The target was FlgC, a protein of the flagellar basal-body rod in Pseudomonadota: MSNSLFSIIGSALNAQDQRMSAISSNLANASSVAAPGQQPYRAHELVFQAQPVVGDASGGGSDGTADDASLGVQVVGTVQSNAPPTRKYDPGSPYADSSGYVTSSNVSPVEEMVNMIDSSNSYSASVAMLQQAGRIDQQMISSFQVA

The starting design was a 77-residue minibinder: STAILYDIVDFLEDVLGIESKEELEDIRKKVAREYSPDIAEIAFHVLERLKEMDLDTIKPVARHLAGILKQVIADNQ

Predicted starting complex, target first:
């Protein structure tokens, strides 16, 4: 029971850390420009997969009665965003085309920062749930003790 | 370039120094004066999102984000 909860919360924390690292790398590359004929940087997006938590006895497996077990997550890979890259007017750039434009990344810094805030808030909520789970375990231990 | 991340970290450290939610408006005015339009746009959207939170949530979130960005900066040097 508590091992399954800690495993679910742990998978969520790890997934959020990986997401925030990917967002930060996207931000670091947001202003990069492509040389003529080269592909611009494209935002990396993590692919998440829901996974059952092995060892959870509450649902008995495939019938779906153990919602906590079905909420575990794993990062299974990365994909590149299909959003179109940004064009910026910069005629002084050696990378500018004949119209004076450079091709930059398809990273939206506003979207990345908002997503990072949301991921950090979810991380904090998961930490709070972990702390609450620890307090419940301690209360159960204390209730079995005899002075 | 990691220059954008340095400016975002500086902004987040101003958020960490607030003692009330009303001070977020003072930070918004500072951002409008002191940052490039691109950085200011990012900071304004972050501030709007933070205004939806309690102070007890705002500061840990800002601290976590600043820590992550500082690590990204360090890793890319």
């Amino acid at each position: 029971m508590s091992n399954s909860l800690f495993s679910i919360i742990g998978s969520a924390l790890n997934a959020q850390d990986q997401r925030m690292s990917a967002i930060s790398s996207n931000l670091a590359n947001a202003s990069s420009v492509a040389a003529p004929g080269q592909q611009p940087y494209r935002a990396h997006e993590l692919v998440f997969q829901a996974q059952p938590v092995v060892g959870d006895a509450s649902g008995g497996g495939s019938d779906g009665t153990a919602d906590d077990a079905s909420l575990g997550v794993q990062v299974v890979g990365t994909v590149q965003s299909n959003a179109p890259p940004t064009r910026k007017y910069d005629p002084g750039s050696p990378y500018a085309d004949s119209s004076g434009y450079v091709t930059s990344s398809n990273v939206s810094p506003v979207e990345e920062m908002v997503n990072m805030i949301d991921s950090s808030n979810s991380y904090s909520a998961s930490v709070a749930m972990l702390q609450q789970a620890g307090r419940i375990d301690q209360q159960m231990i204390s209730s079995f003790q005899v002075a | 370039s990691t220059a954008i991340l340095y400016d975002i970290v500086d902004f987040l450290e101003d958020v960490l120094g607030i003692e009330s939610k009303e001070e977020l408006e003072d930070i918004r005015k500072k951002v409008a004066r002191e940052y490039s339009p691109d950085i200011a746009e990012i900071a304004f959207h972050v501030l709007e999102r933070l205004k939806e939170m309690d102070l007890d949530t705002i500061k840990p979130v800002a601290r976590h984000l600043a820590g992550i960005l500082k690590q990204v900066i360090a890793d890319n040097q």

The site lay mostly on FlgC's helices and drew on two stretches of its chain, M20 to S31 and P109 to Y123. Much of it was hydrophobic, including L27, V110, M113, M116 and I117, with polar D118, S120 and N121 toward one end. The binder faced it with helices 1, 3 and 4. Every structure and every verdict on binding here came from computation, with no experiment behind it.

## Round 1: L65Q

Binder L65, on helix 4, rested against the target's M116 and I117. Changing it to glutamine made the modelled interaction weaker. The variant could not be placed reliably, so its contacts were unknown, but a polar amide was probably a poor partner for two hydrophobic side chains.

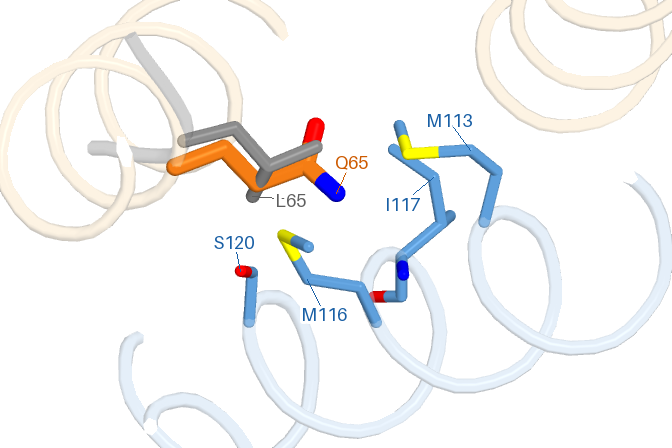
L65Q, with the old side chain in gray, the new one in orange, and target residues M113, M116, I117 and S120 in blue. Each close-up shows one of several predicted models, with close polar atoms joined by dashes; a bond that most other predictions lack is treated as absent in the text.

## Round 2: H64W

Next door, binder H64 touched the target's M20, S120 and Y123 and formed a hydrogen bond with S120. Tryptophan here was predicted to be deleterious. No dependable pose emerged; the larger ring may have been unable to reproduce histidine's fit and hydrogen bond.

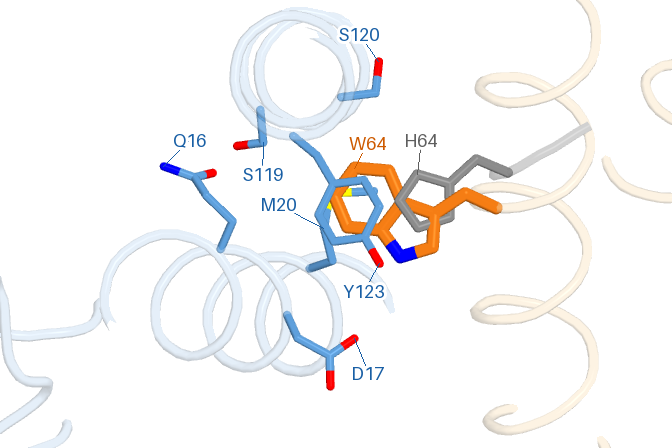
H64W among target residues including M20, S120 and Y123.

## Round 3: I42L

On binder helix 3, I42 sat against the target's P109 and M113. With leucine in its place, the modelled interaction got weaker, and the binder's position became uncertain. The two residues are isomers that branch at different carbons, which suggested that shape mattered here as well as hydrophobicity.

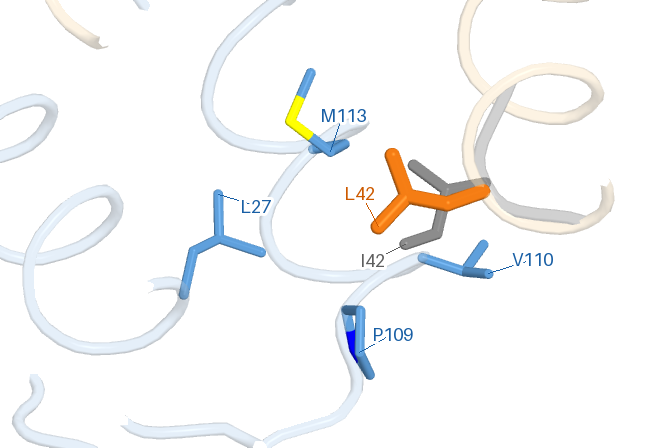
I42L laid onto the earlier design's pose, beside target L27, P109, V110 and M113.

## Round 4: H64M

This edit put a flexible methionine in place of the histidine that met target M20, S120 and Y123. It was predicted to be deleterious and gave no trustworthy pose. Methionine lacks histidine's ring and is poor at hydrogen bonding, so both substitutions may have suffered from losing the bond to S120.

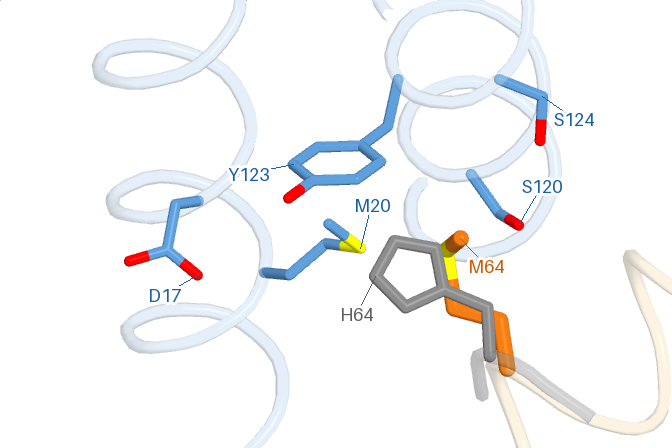
H64M with target D17, M20, S120, Y123 and S124.

## Round 5: L69R

Binder L69, on helix 4, leaned on target M116 and was changed to arginine. The modelled interaction became much weaker, and the starting design remained the running best. The new contacts could not be established, though pushing a long, charged side chain against a hydrophobic surface was a likely cost.

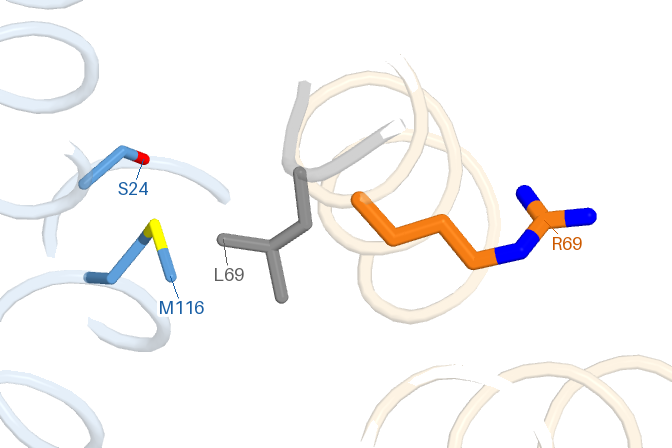
L69R superimposed on the earlier design's pose, near target S24 and M116.

## Round 6: T57D

T57, early in binder helix 4, only grazed target N121. Replacing it with aspartate was predicted to be beneficial, and T57D entered the running best.

D57 made no consistent contact with the target, but binder V61, a turn away, now reached target I117. Aspartate often stabilizes the beginning of a helix, so the edit may have helped position helix 4. The contacts alone did not settle the cause.

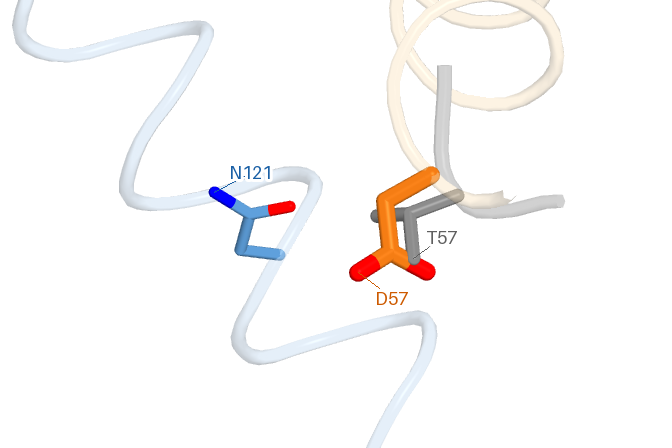
T57D and target N121.

## Round 7: I42V

In the new running best, binder I42 touched target P109, V110 and M113. Trimming it to valine weakened the modelled interaction sharply and left no reliable pose. Valine keeps isoleucine's branch near the backbone but has one carbon fewer, so the position seemed to need reach as well as that branching.

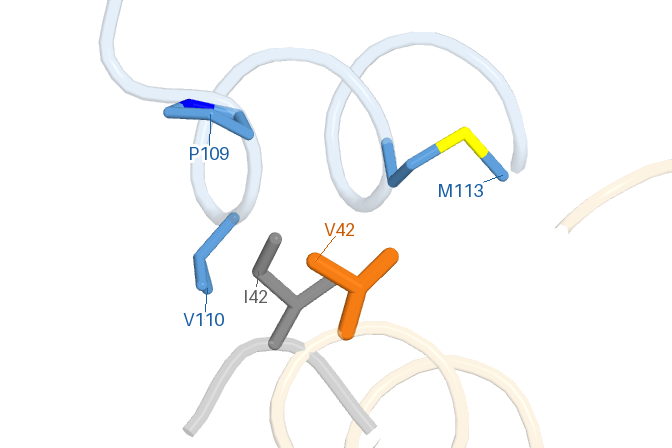
I42V beside target P109, V110 and M113.

## Round 8: L5T

Binder L5, on helix 1, lay against target L27 at this stage. The edit to threonine was predicted to be strongly deleterious. The model offered no firm placement, but a smaller, polar residue would be expected to cover L27 less well, and threonine is also less comfortable in a helix.

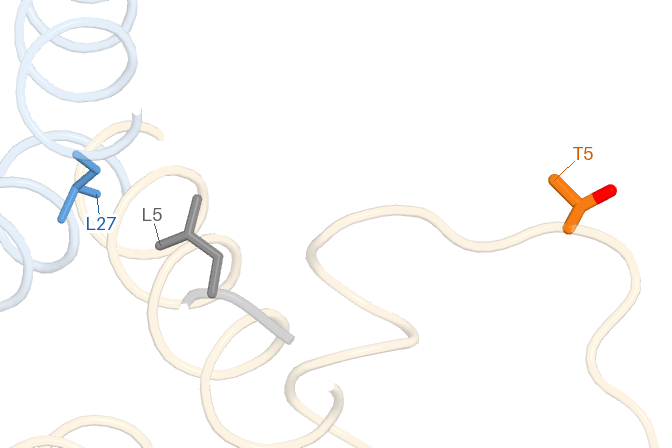
L5T overlaid on the earlier design's pose, next to target L27.

## Round 9: I42F

Phenylalanine brought an aromatic ring to the spot where binder I42 met target P109, V110 and M113. The result was a much weaker modelled interaction, with the pose unresolved. The ring may have been too bulky. With a smaller residue, a larger one and an isomer all disfavored, this looked like a close fit for isoleucine.

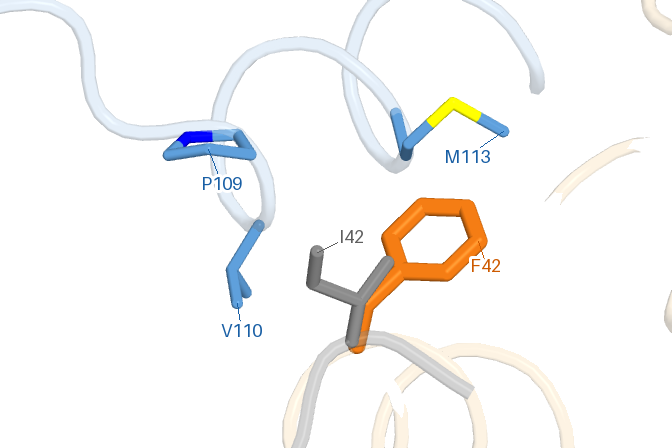
I42F placed on the earlier design's pose, with target P109, V110 and M113.

## Round 10: L65V

Binder L65, still in contact with target M116 and I117, was shortened to valine. The modelled interaction got much stronger, and L65V joined T57D in the running best.

V65 kept both partners. Around it, binder L50 gained a contact with target I117 and binder V61 with target N121, while binder R49 came off I117. A more compact side chain may have let helices 3 and 4 settle better onto the target. Read alongside L65Q, this suggested a preference for something both small and nonpolar.

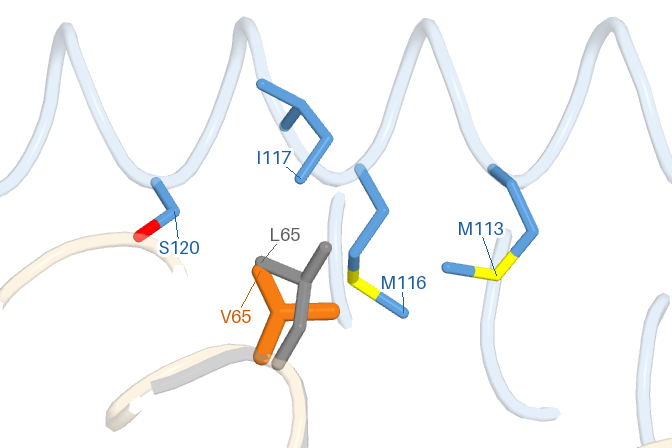
L65V facing target M113, M116, I117 and S120.

## Round 11: I4W

I4, on binder helix 1, had no lasting contact with the target. A tryptophan there was predicted to be beneficial and was carried forward with T57D and L65V.

W4 reached target L27 and P109, bridging the two stretches of the site. Binder S1 also gained a backbone hydrogen bond to target S31, while binder L5 lost its contact with L27. The broad ring probably took over some of L5's role and covered hydrophobic surface beyond isoleucine's reach.

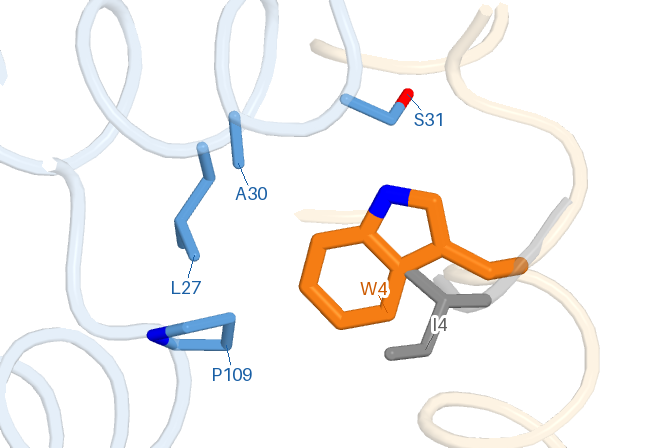
I4W with target L27, A30, S31 and P109.

## Round 12: V72W

Late in helix 4, binder V72 sat against two small target residues, S24 and A28. Swapping it for tryptophan made the modelled interaction far weaker.

W72 touched target L27 and A28 but not S24. The binder's N-terminus also lost contacts: S1 no longer bonded to target S31, and T2 left target A28. The large ring plausibly crowded that end of the binder out of place.

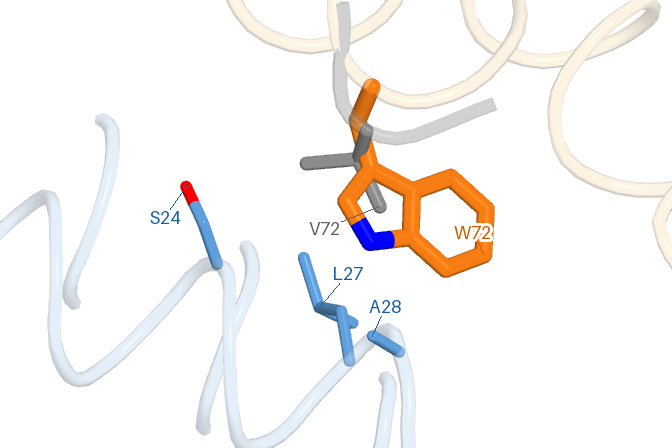
V72W near target S24, L27 and A28.

## Round 13: L50V

Binder L50, on helix 3, touched target I117 and was changed to valine. This was predicted to be neutral, so the running best kept leucine. V50 had no stable target contact, suggesting that this particular touch on I117 added little, perhaps because other binder residues already covered it.

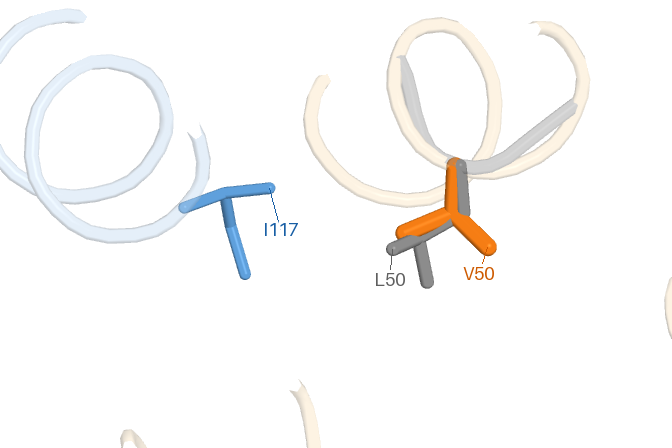
L50V and target I117.

## Round 14: H45K

Lysine replaced binder H45, which lay against target V110 from helix 3. The modelled interaction stayed about the same, and the edit was not retained. K45 still met V110, so the carbon stretch of its side chain probably served about as well as the ring.

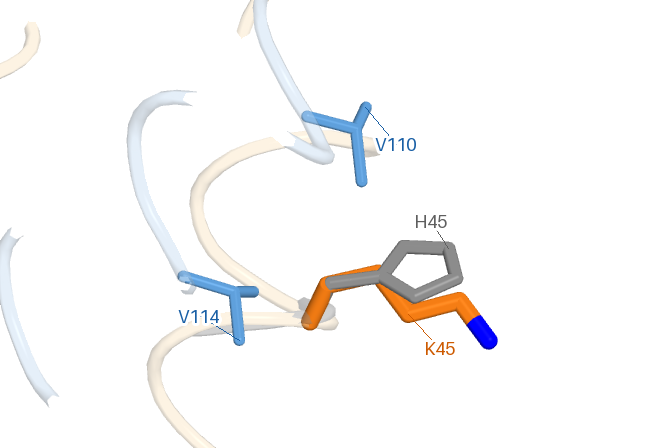
H45K beside target V110 and V114.

## Round 15: L69I

By now binder L69 rested on target M113. Exchanging it for isoleucine was predicted to be neutral and left the running best unchanged. I69 held the same contact. Together with L69R, this suggested that the position needed hydrophobic character but was relaxed about branching.

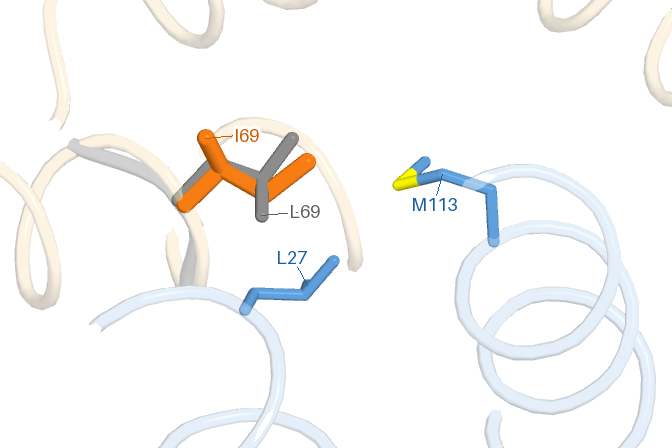
L69I with target L27 and M113.

## Round 16: V72I

This edit added one carbon to binder V72, opposite target S24 and A28. The modelled interaction hardly changed, and valine stayed. I72 kept both contacts and added target L27. There seemed to be room for modest growth, though the extra contact brought no clear predicted gain.

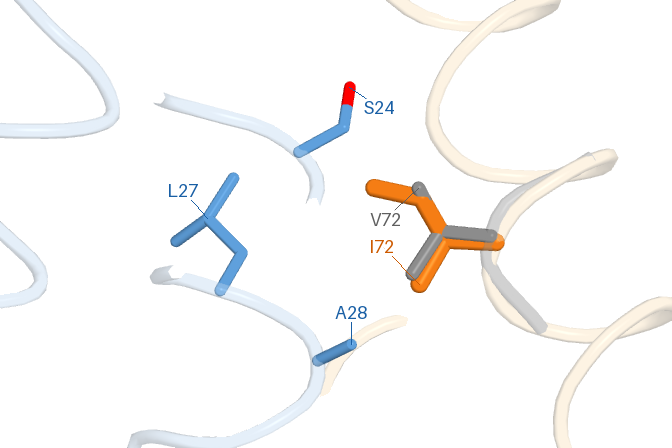
V72I alongside target S24, L27 and A28.

## What the predictions favored

The best design overall carried I4W, T57D and L65V. Its interface was confidently predicted, and its modelled interaction was much stronger than that of the start.

Its sequence was: STAWLYDIVDFLEDVLGIESKEELEDIRKKVAREYSPDIAEIAFHVLERLKEMDLDDIKPVARHVAGILKQVIADNQ

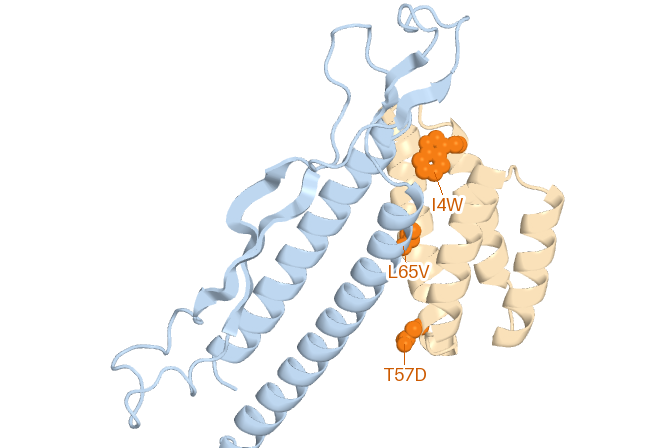
The whole final complex, with the target in pale blue, the binder in pale orange, and the side chains of I4W, T57D and L65V as orange spheres.

The predictions favored closely fitted hydrophobic side chains across the middle of the FlgC site. On the binder, that meant isoleucine at 42 against target P109, V110 and M113, compact valine at 65 against M116 and I117, and leucine or isoleucine at 69 against M113. Binder I8, V46, V61 and I68 added to this surface but were never varied.

Around that center, they favored tryptophan at binder position 4 to span target L27 and P109, histidine at 64 to bond with target S120, and valine or isoleucine at 72. Aspartate at 57 seemed to help indirectly, while positions 45 and 50 tolerated the alternatives tried. Binder R49 formed a salt bridge with target D118 in both the first and final designs, though its worth went untested.

The edits to avoid, by these predictions, were polar or charged replacements at binder positions 65 and 69, threonine at 5 (tested only before W4 arrived), and the substitutions tried for I42 and H64. Bulk depended on location: an aromatic ring was predicted to be beneficial at 4 but strongly deleterious at 42 and 72.